# Substitutions in an antibody Fv directed at Q0ATU2

Target, UniProt Q0ATU2 (residues unprefixed): MLDKKARIRTSREYRNVFEKGKRLSGRFLIIYYVENALDNNRFGFITNKKIGMAVIRNRIKRQLRAIVREYQGQVKNKHDIVLVARAGIGKSSFEGMEKDYIAIMKKAGLFARNANKID

Starting Fv (heavy chain H:, light chain L:, each numbered sequentially): VH: QVQLVQSGAEVKKPGASVKVSCKASGYTFTSYDINWVRQATGQGLEWMGWMNPYSGNTGYAQKFQGRVTMTRNTSISTAYMELSSLRSEDTAVYYCARDLSYYETAYFDYWGQGTTVTVSS VL: QSVLTQPPSVSAAPGQKVTISCSGSSSNIGDNYVSWYQQLPGTAPKLLIYDNDKRPSGIPDRFSGSKSGTSATLGITGLQTGDEADYYCGTWDSSLSAEYVFGGGTKLTVL

All structures and binding effects are computed estimates that await experimental confirmation.

## Round 1: H:T105Y + H:A106S

The predicted effect of H:T105Y + H:A106S on binding is nil. The starting design has no reliable placement on the target, and adding an aromatic ring and a serine hydroxyl to CDR-H3 does not supply one. The starting design remains the parent, the best design so far.

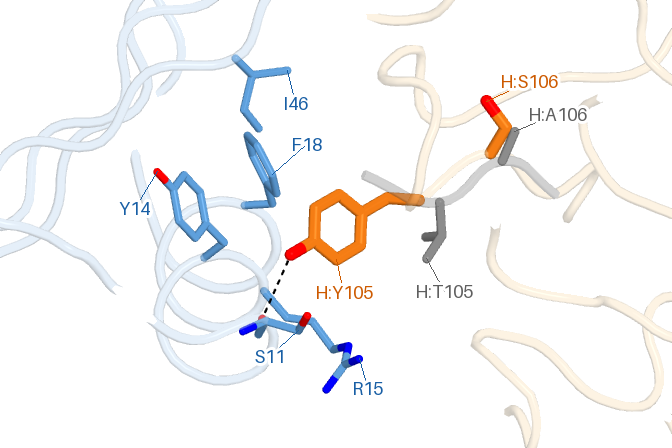
H:T105Y + H:A106S near S11, Y14, R15, F18 and I46, with the old binder overlaid on the new pose (old side chains gray, new orange, target blue). Dashes in these pictures mark polar contacts in a single prediction; the text follows the consensus of the predictions, so the two can differ.

## Round 2: H:S101A + H:A106S

In modelled binding, H:S101A + H:A106S leaves the Fv as poor as the parent. Removing one CDR-H3 hydroxyl and adding another still yields no dependable pose, and neither substitution is kept.

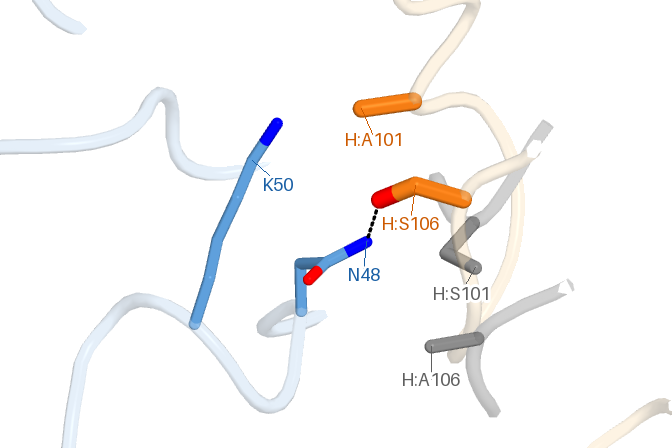
H:S101A + H:A106S with N48 and K50.

## Round 3: H:S31G + H:N57E

Per the model, H:S31G + H:N57E greatly boosts affinity. The Fv now adopts a defined pose, in which the backbone of H:G31 in CDR-H1 hydrogen-bonds to the strand residues R23 and S25. In CDR-H2, H:E57 rests against G88 and forms a salt bridge with K91.

Glycine may ease the backbone's approach to the strand, while glutamate offers a charge that asparagine lacks. Their contributions cannot be separated, and both enter the new parent.

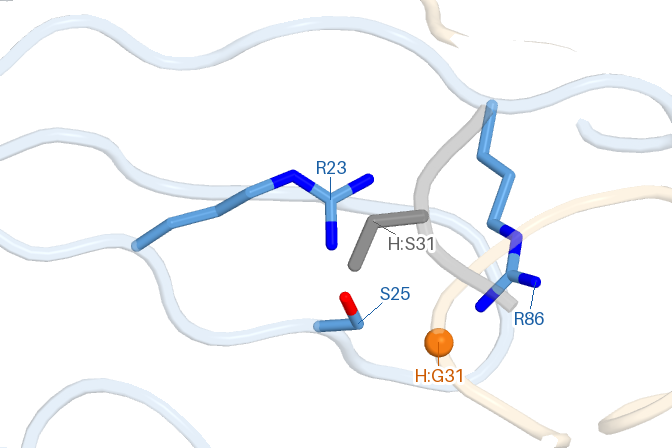
H:S31G with R23, S25 and R86.

## Round 4: H:G31S + H:E57N + H:A106P

Predicted binding after H:G31S + H:E57N + H:A106P is sharply reduced. The defined pose disappears, along with the strand hydrogen bonds and the K91 salt bridge. Undoing round 3 probably suffices to explain this, so the effect of proline at H:106, where alanine only grazes N48 and K50, is unknown. The parent stands.

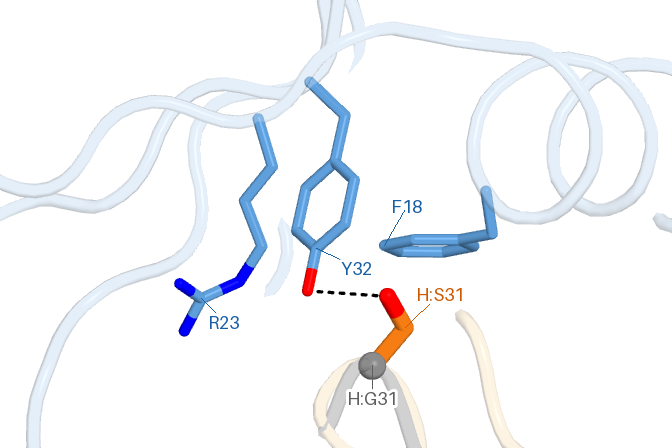
H:G31S near F18, R23 and Y32, with the old binder overlaid on the new pose.

## Round 5: H:E57Y + H:L100Y + H:A106G

What H:E57Y + H:L100Y + H:A106G produces is much weaker computed binding. H:Y57 trades the salt bridge for packing against F28, G88 and K91. In CDR-H3, H:Y100 hydrogen-bonds to Y32, which leucine only brushes, and H:G106 loses alanine's faint contact with N48 and K50. Elsewhere, H:Y103 leaves R15, and H:N52 switches from packing to hydrogen bonding with R86.

Glycine may loosen CDR-H3, but no single cause is isolated. The parent is retained.

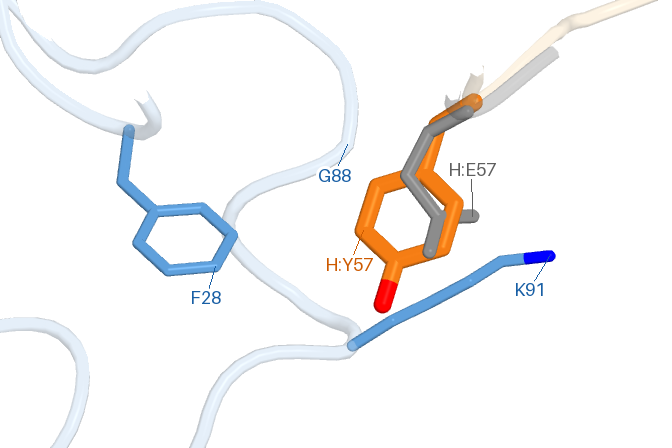
H:E57Y with F28, G88 and K91.

## Round 6: H:S55E + H:Y103D

With H:S55E + H:Y103D, predicted binding moves steeply downward. In the parent, H:S55 of CDR-H2 lies against R27, while H:Y103 of CDR-H3 hydrogen-bonds to S11 and nestles against the helical residues Y14, R15 and F18. The variant has no reliable pose and is dropped.

Although both acids are placed near arginines, aspartate plausibly cannot replace a ring on this partly aromatic surface. H:S55E may also contribute.

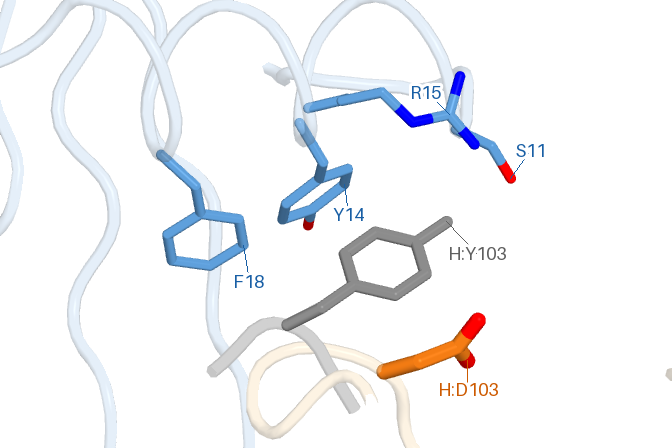
H:Y103D with S11, Y14, R15 and F18.

## Round 7: H:G31Q + H:W50M + H:E104N + L:S94D

In expected binding, H:G31Q + H:W50M + H:E104N + L:S94D makes the Fv far inferior to the parent. Beforehand, H:G31 bonds to R23 and S25, H:W50 meets K50 and A87, H:E104 meets I46, and L:S94 meets K49. Afterwards, no placement is trustworthy. Losing glycine's flexibility or tryptophan's broad face could be responsible, but the four substitutions are confounded. The set is discarded.

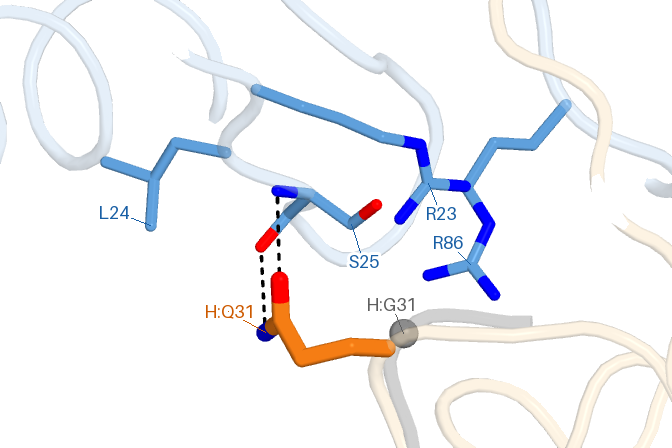
H:G31Q with R23, L24, S25 and R86.

## Round 8: H:E57Y + H:L100Y + H:E104Q + H:A106S

According to the model, H:E57Y + H:L100Y + H:E104Q + H:A106S raises affinity substantially. H:Y57 again exchanges the salt bridge for packing, H:Y100 only skims R23 and Y32, and H:Q104 keeps the contact with I46. H:S106 gains a hydrogen bond to K50, which alanine's methyl cannot make. H:Y102 now lies against R15 and E19 and hydrogen-bonds to the latter, while H:W50 releases K50.

Round 5 contains the same two tyrosines, so the contrast between the rounds arises at H:104, H:106 or both. This variant becomes the parent.

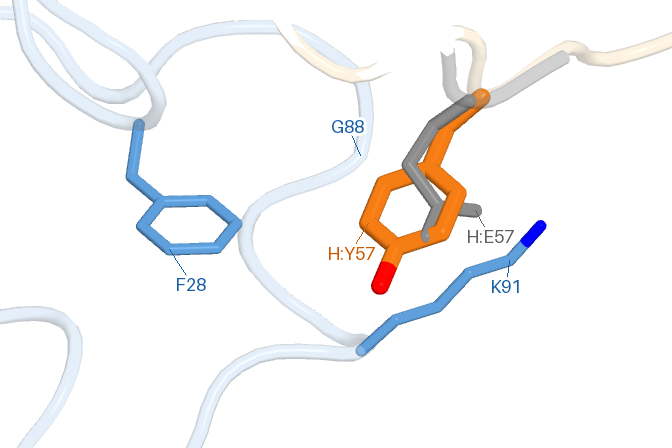
H:E57Y with F28, G88 and K91.

## Round 9: H:Q104E + H:Y110V

Computed binding after H:Q104E + H:Y110V is essentially unchanged. H:E104 has only marginal contact with I46 and N48, while H:T105 gains a backbone hydrogen bond to N48. Neither residue at H:110 engages the target steadily. The parent stays, and the tolerance at H:104 suggests that serine at H:106 matters more in round 8.

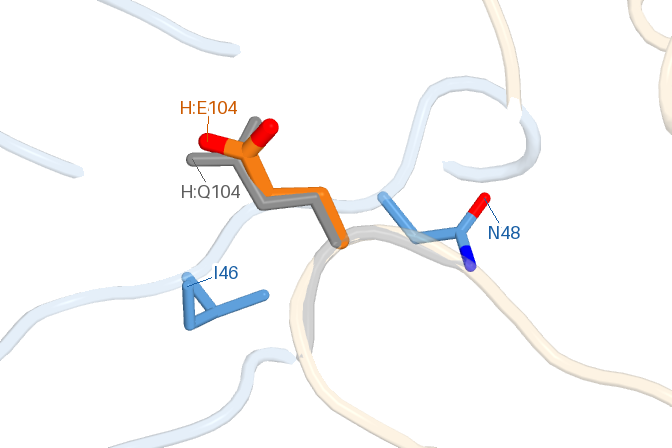
H:Q104E with I46 and N48.

## Round 10: H:Y57D + H:S101D + L:S94D

H:Y57D + H:S101D + L:S94D produces tighter predicted binding. H:D101 keeps serine's backbone hydrogen bond to Y32 and adds packing against I30 and V84, a hydrogen bond to N48 and a salt bridge with K50. In CDR-L3, L:D94 stays against K49 and gains salt bridges with K49 and R57. H:D57 retains only G88, but H:W50 now also reaches G88, and H:T58 makes a backbone hydrogen bond to K91.

Carboxylates complementing this basic patch are the likely explanation, though individual shares are unresolved. All three substitutions are carried forward.

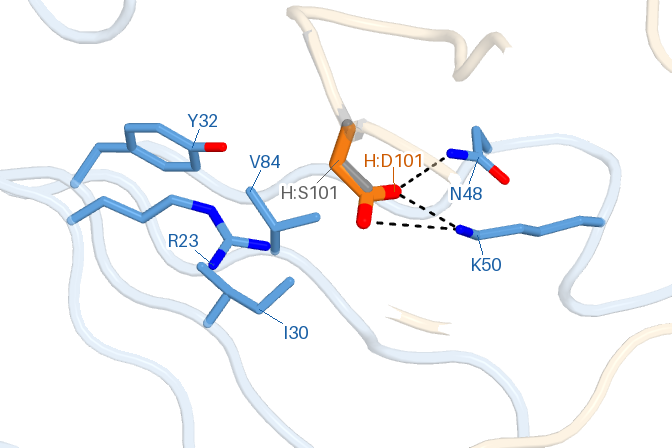
H:S101D with R23, I30, Y32, N48, K50 and V84.

## Round 11: H:G31W + L:D31K

For H:G31W + L:D31K, the direction of modelled binding is downward. H:W31 preserves the backbone bonds to R23 and S25 and adds packing against L24 and S25, so those bonds do not require glycine. Other heavy-chain residues gain polar contacts with R23 and R86.

In CDR-L1, however, L:K31 replaces a salt bridge to K49 with a like charge. That reversal probably outweighs the gains, although a cost from tryptophan is not excluded. The parent is kept.

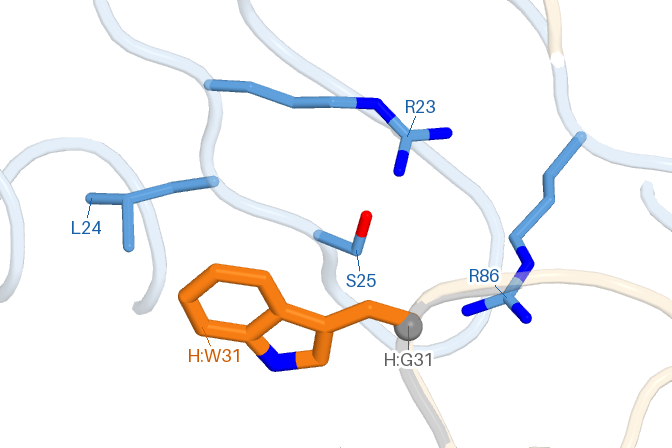
H:G31W with R23, L24, S25 and R86.

## Round 12: H:D57E + H:Q104E + L:N32T

In predicted binding, H:D57E + H:Q104E + L:N32T leaves the Fv roughly on par with the parent. The longer acid at H:57 restores the K91 salt bridge, and H:E104 remains peripheral. L:T32 sits against K49 as asparagine does, and L:D31 gains packing there. The added contacts bring no evident net benefit, and the variant is not adopted.

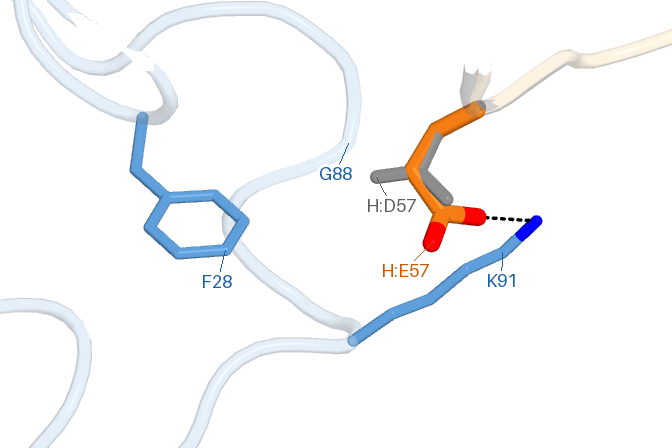
H:D57E with F28, G88 and K91.

## Round 13: H:Q104E

Per the model, H:Q104E alone does not appreciably alter affinity. Amide and acid both make only glancing contact with I46 and N48, which may explain why charge matters little here. H:G31 loses its bond to S25 without apparent cost. The parent keeps glutamine.

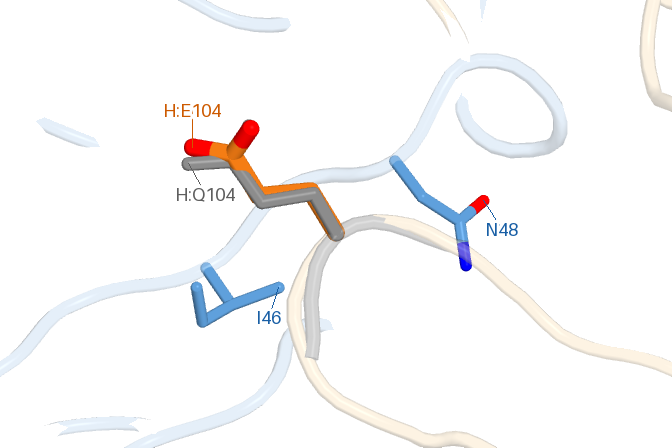
H:Q104E with I46 and N48.

## Round 14: L:L96P + L:E99W

Expected binding after L:L96P + L:E99W is reduced. In CDR-L3, proline grazes M53 as leucine does, and neither residue at L:99 holds a target contact. The losses lie in CDR-H2, where H:W50 and H:D57 leave G88 and H:T58 loses its bond to K91. A bulky tryptophan might disturb that loop indirectly, but the local contacts offer no explanation. The parent stands.

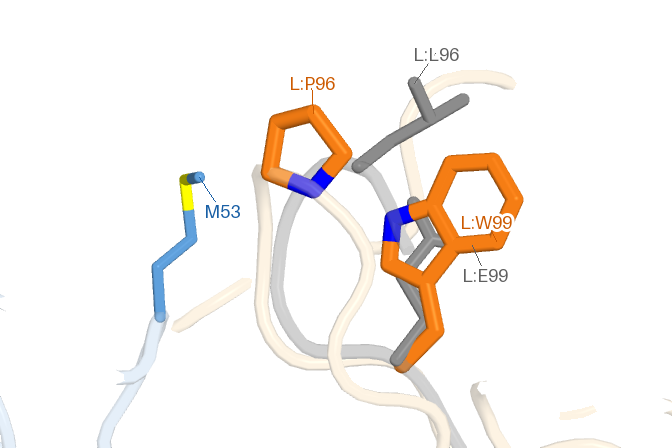
L:L96P + L:E99W with M53.

## Round 15: L:N32T + L:L96P

What L:N32T + L:L96P produces is slightly tighter computed binding. L:T32 maintains the contact with K49, and L:P96 remains at the fringe of M53. L:D31 gains packing against K49, as in round 12, suggesting that threonine helps position its neighbour, though neither substitution is tested alone. The result also points toward L:E99W as the liability in round 14. Both substitutions are kept.

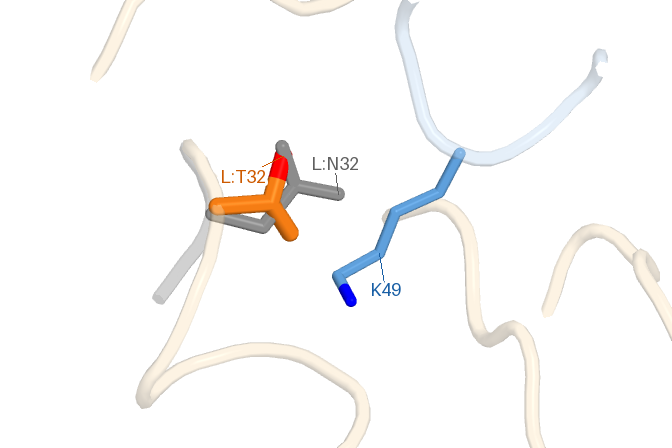
L:N32T with K49.

## The resulting design

The round 15 variant is the best overall, with a confidently modelled interface and far better predicted binding than the start. It carries H:S31G + H:N57D + H:L100Y + H:S101D + H:E104Q + H:A106S + L:N32T + L:S94D + L:L96P.

Final sequence: VH: QVQLVQSGAEVKKPGASVKVSCKASGYTFTGYDINWVRQATGQGLEWMGWMNPYSGDTGYAQKFQGRVTMTRNTSISTAYMELSSLRSEDTAVYYCARDYDYYQTSYFDYWGQGTTVTVSS VL: QSVLTQPPSVSAAPGQKVTISCSGSSSNIGDTYVSWYQQLPGTAPKLLIYDNDKRPSGIPDRFSGSKSGTSATLGITGLQTGDEADYYCGTWDDSPSAEYVFGGGTKLTVL

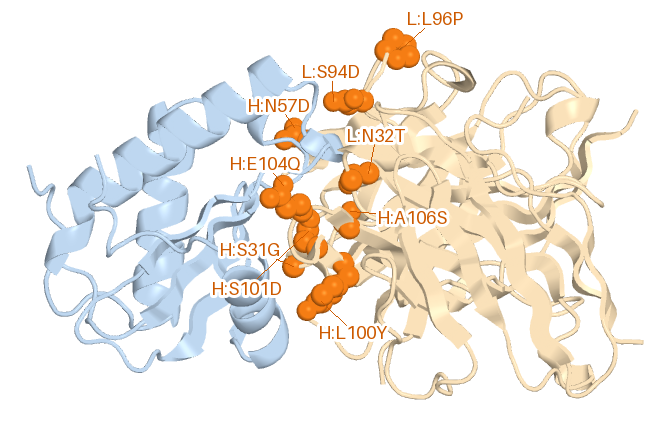
The final complex, with the target pale blue, the binder pale orange and side chains that differ from the start as orange spheres.

## What the target asks of a binder

The predictions favor acids facing the target's basic residues: H:D99 and H:D101 at K50, L:D31 and L:D94 at K49 (the latter also at R57), H:D33 at R86, and L:D51 at R15. Aromatic side chains supply much of the packing, with H:Y102 and H:Y103 on the helix spanning S11 to E19, H:W50 and H:Y54 on the loops around A87 and R27, and L:W92 against K49 and K50.

They also favor backbone hydrogen bonds from H:31 to R23 and S25, with glycine in the best designs. Serine appears preferable at H:106, although its K50 bond is not among the final contacts. H:104 accepts glutamine or glutamate, and H:57 accommodates either acid or tyrosine.

On the evidence of combined substitutions, the changes to avoid are a positive charge beside K49, loss of the rings at H:103 or H:50, serine or glutamine at H:31, glycine at H:106, and tryptophan at L:99.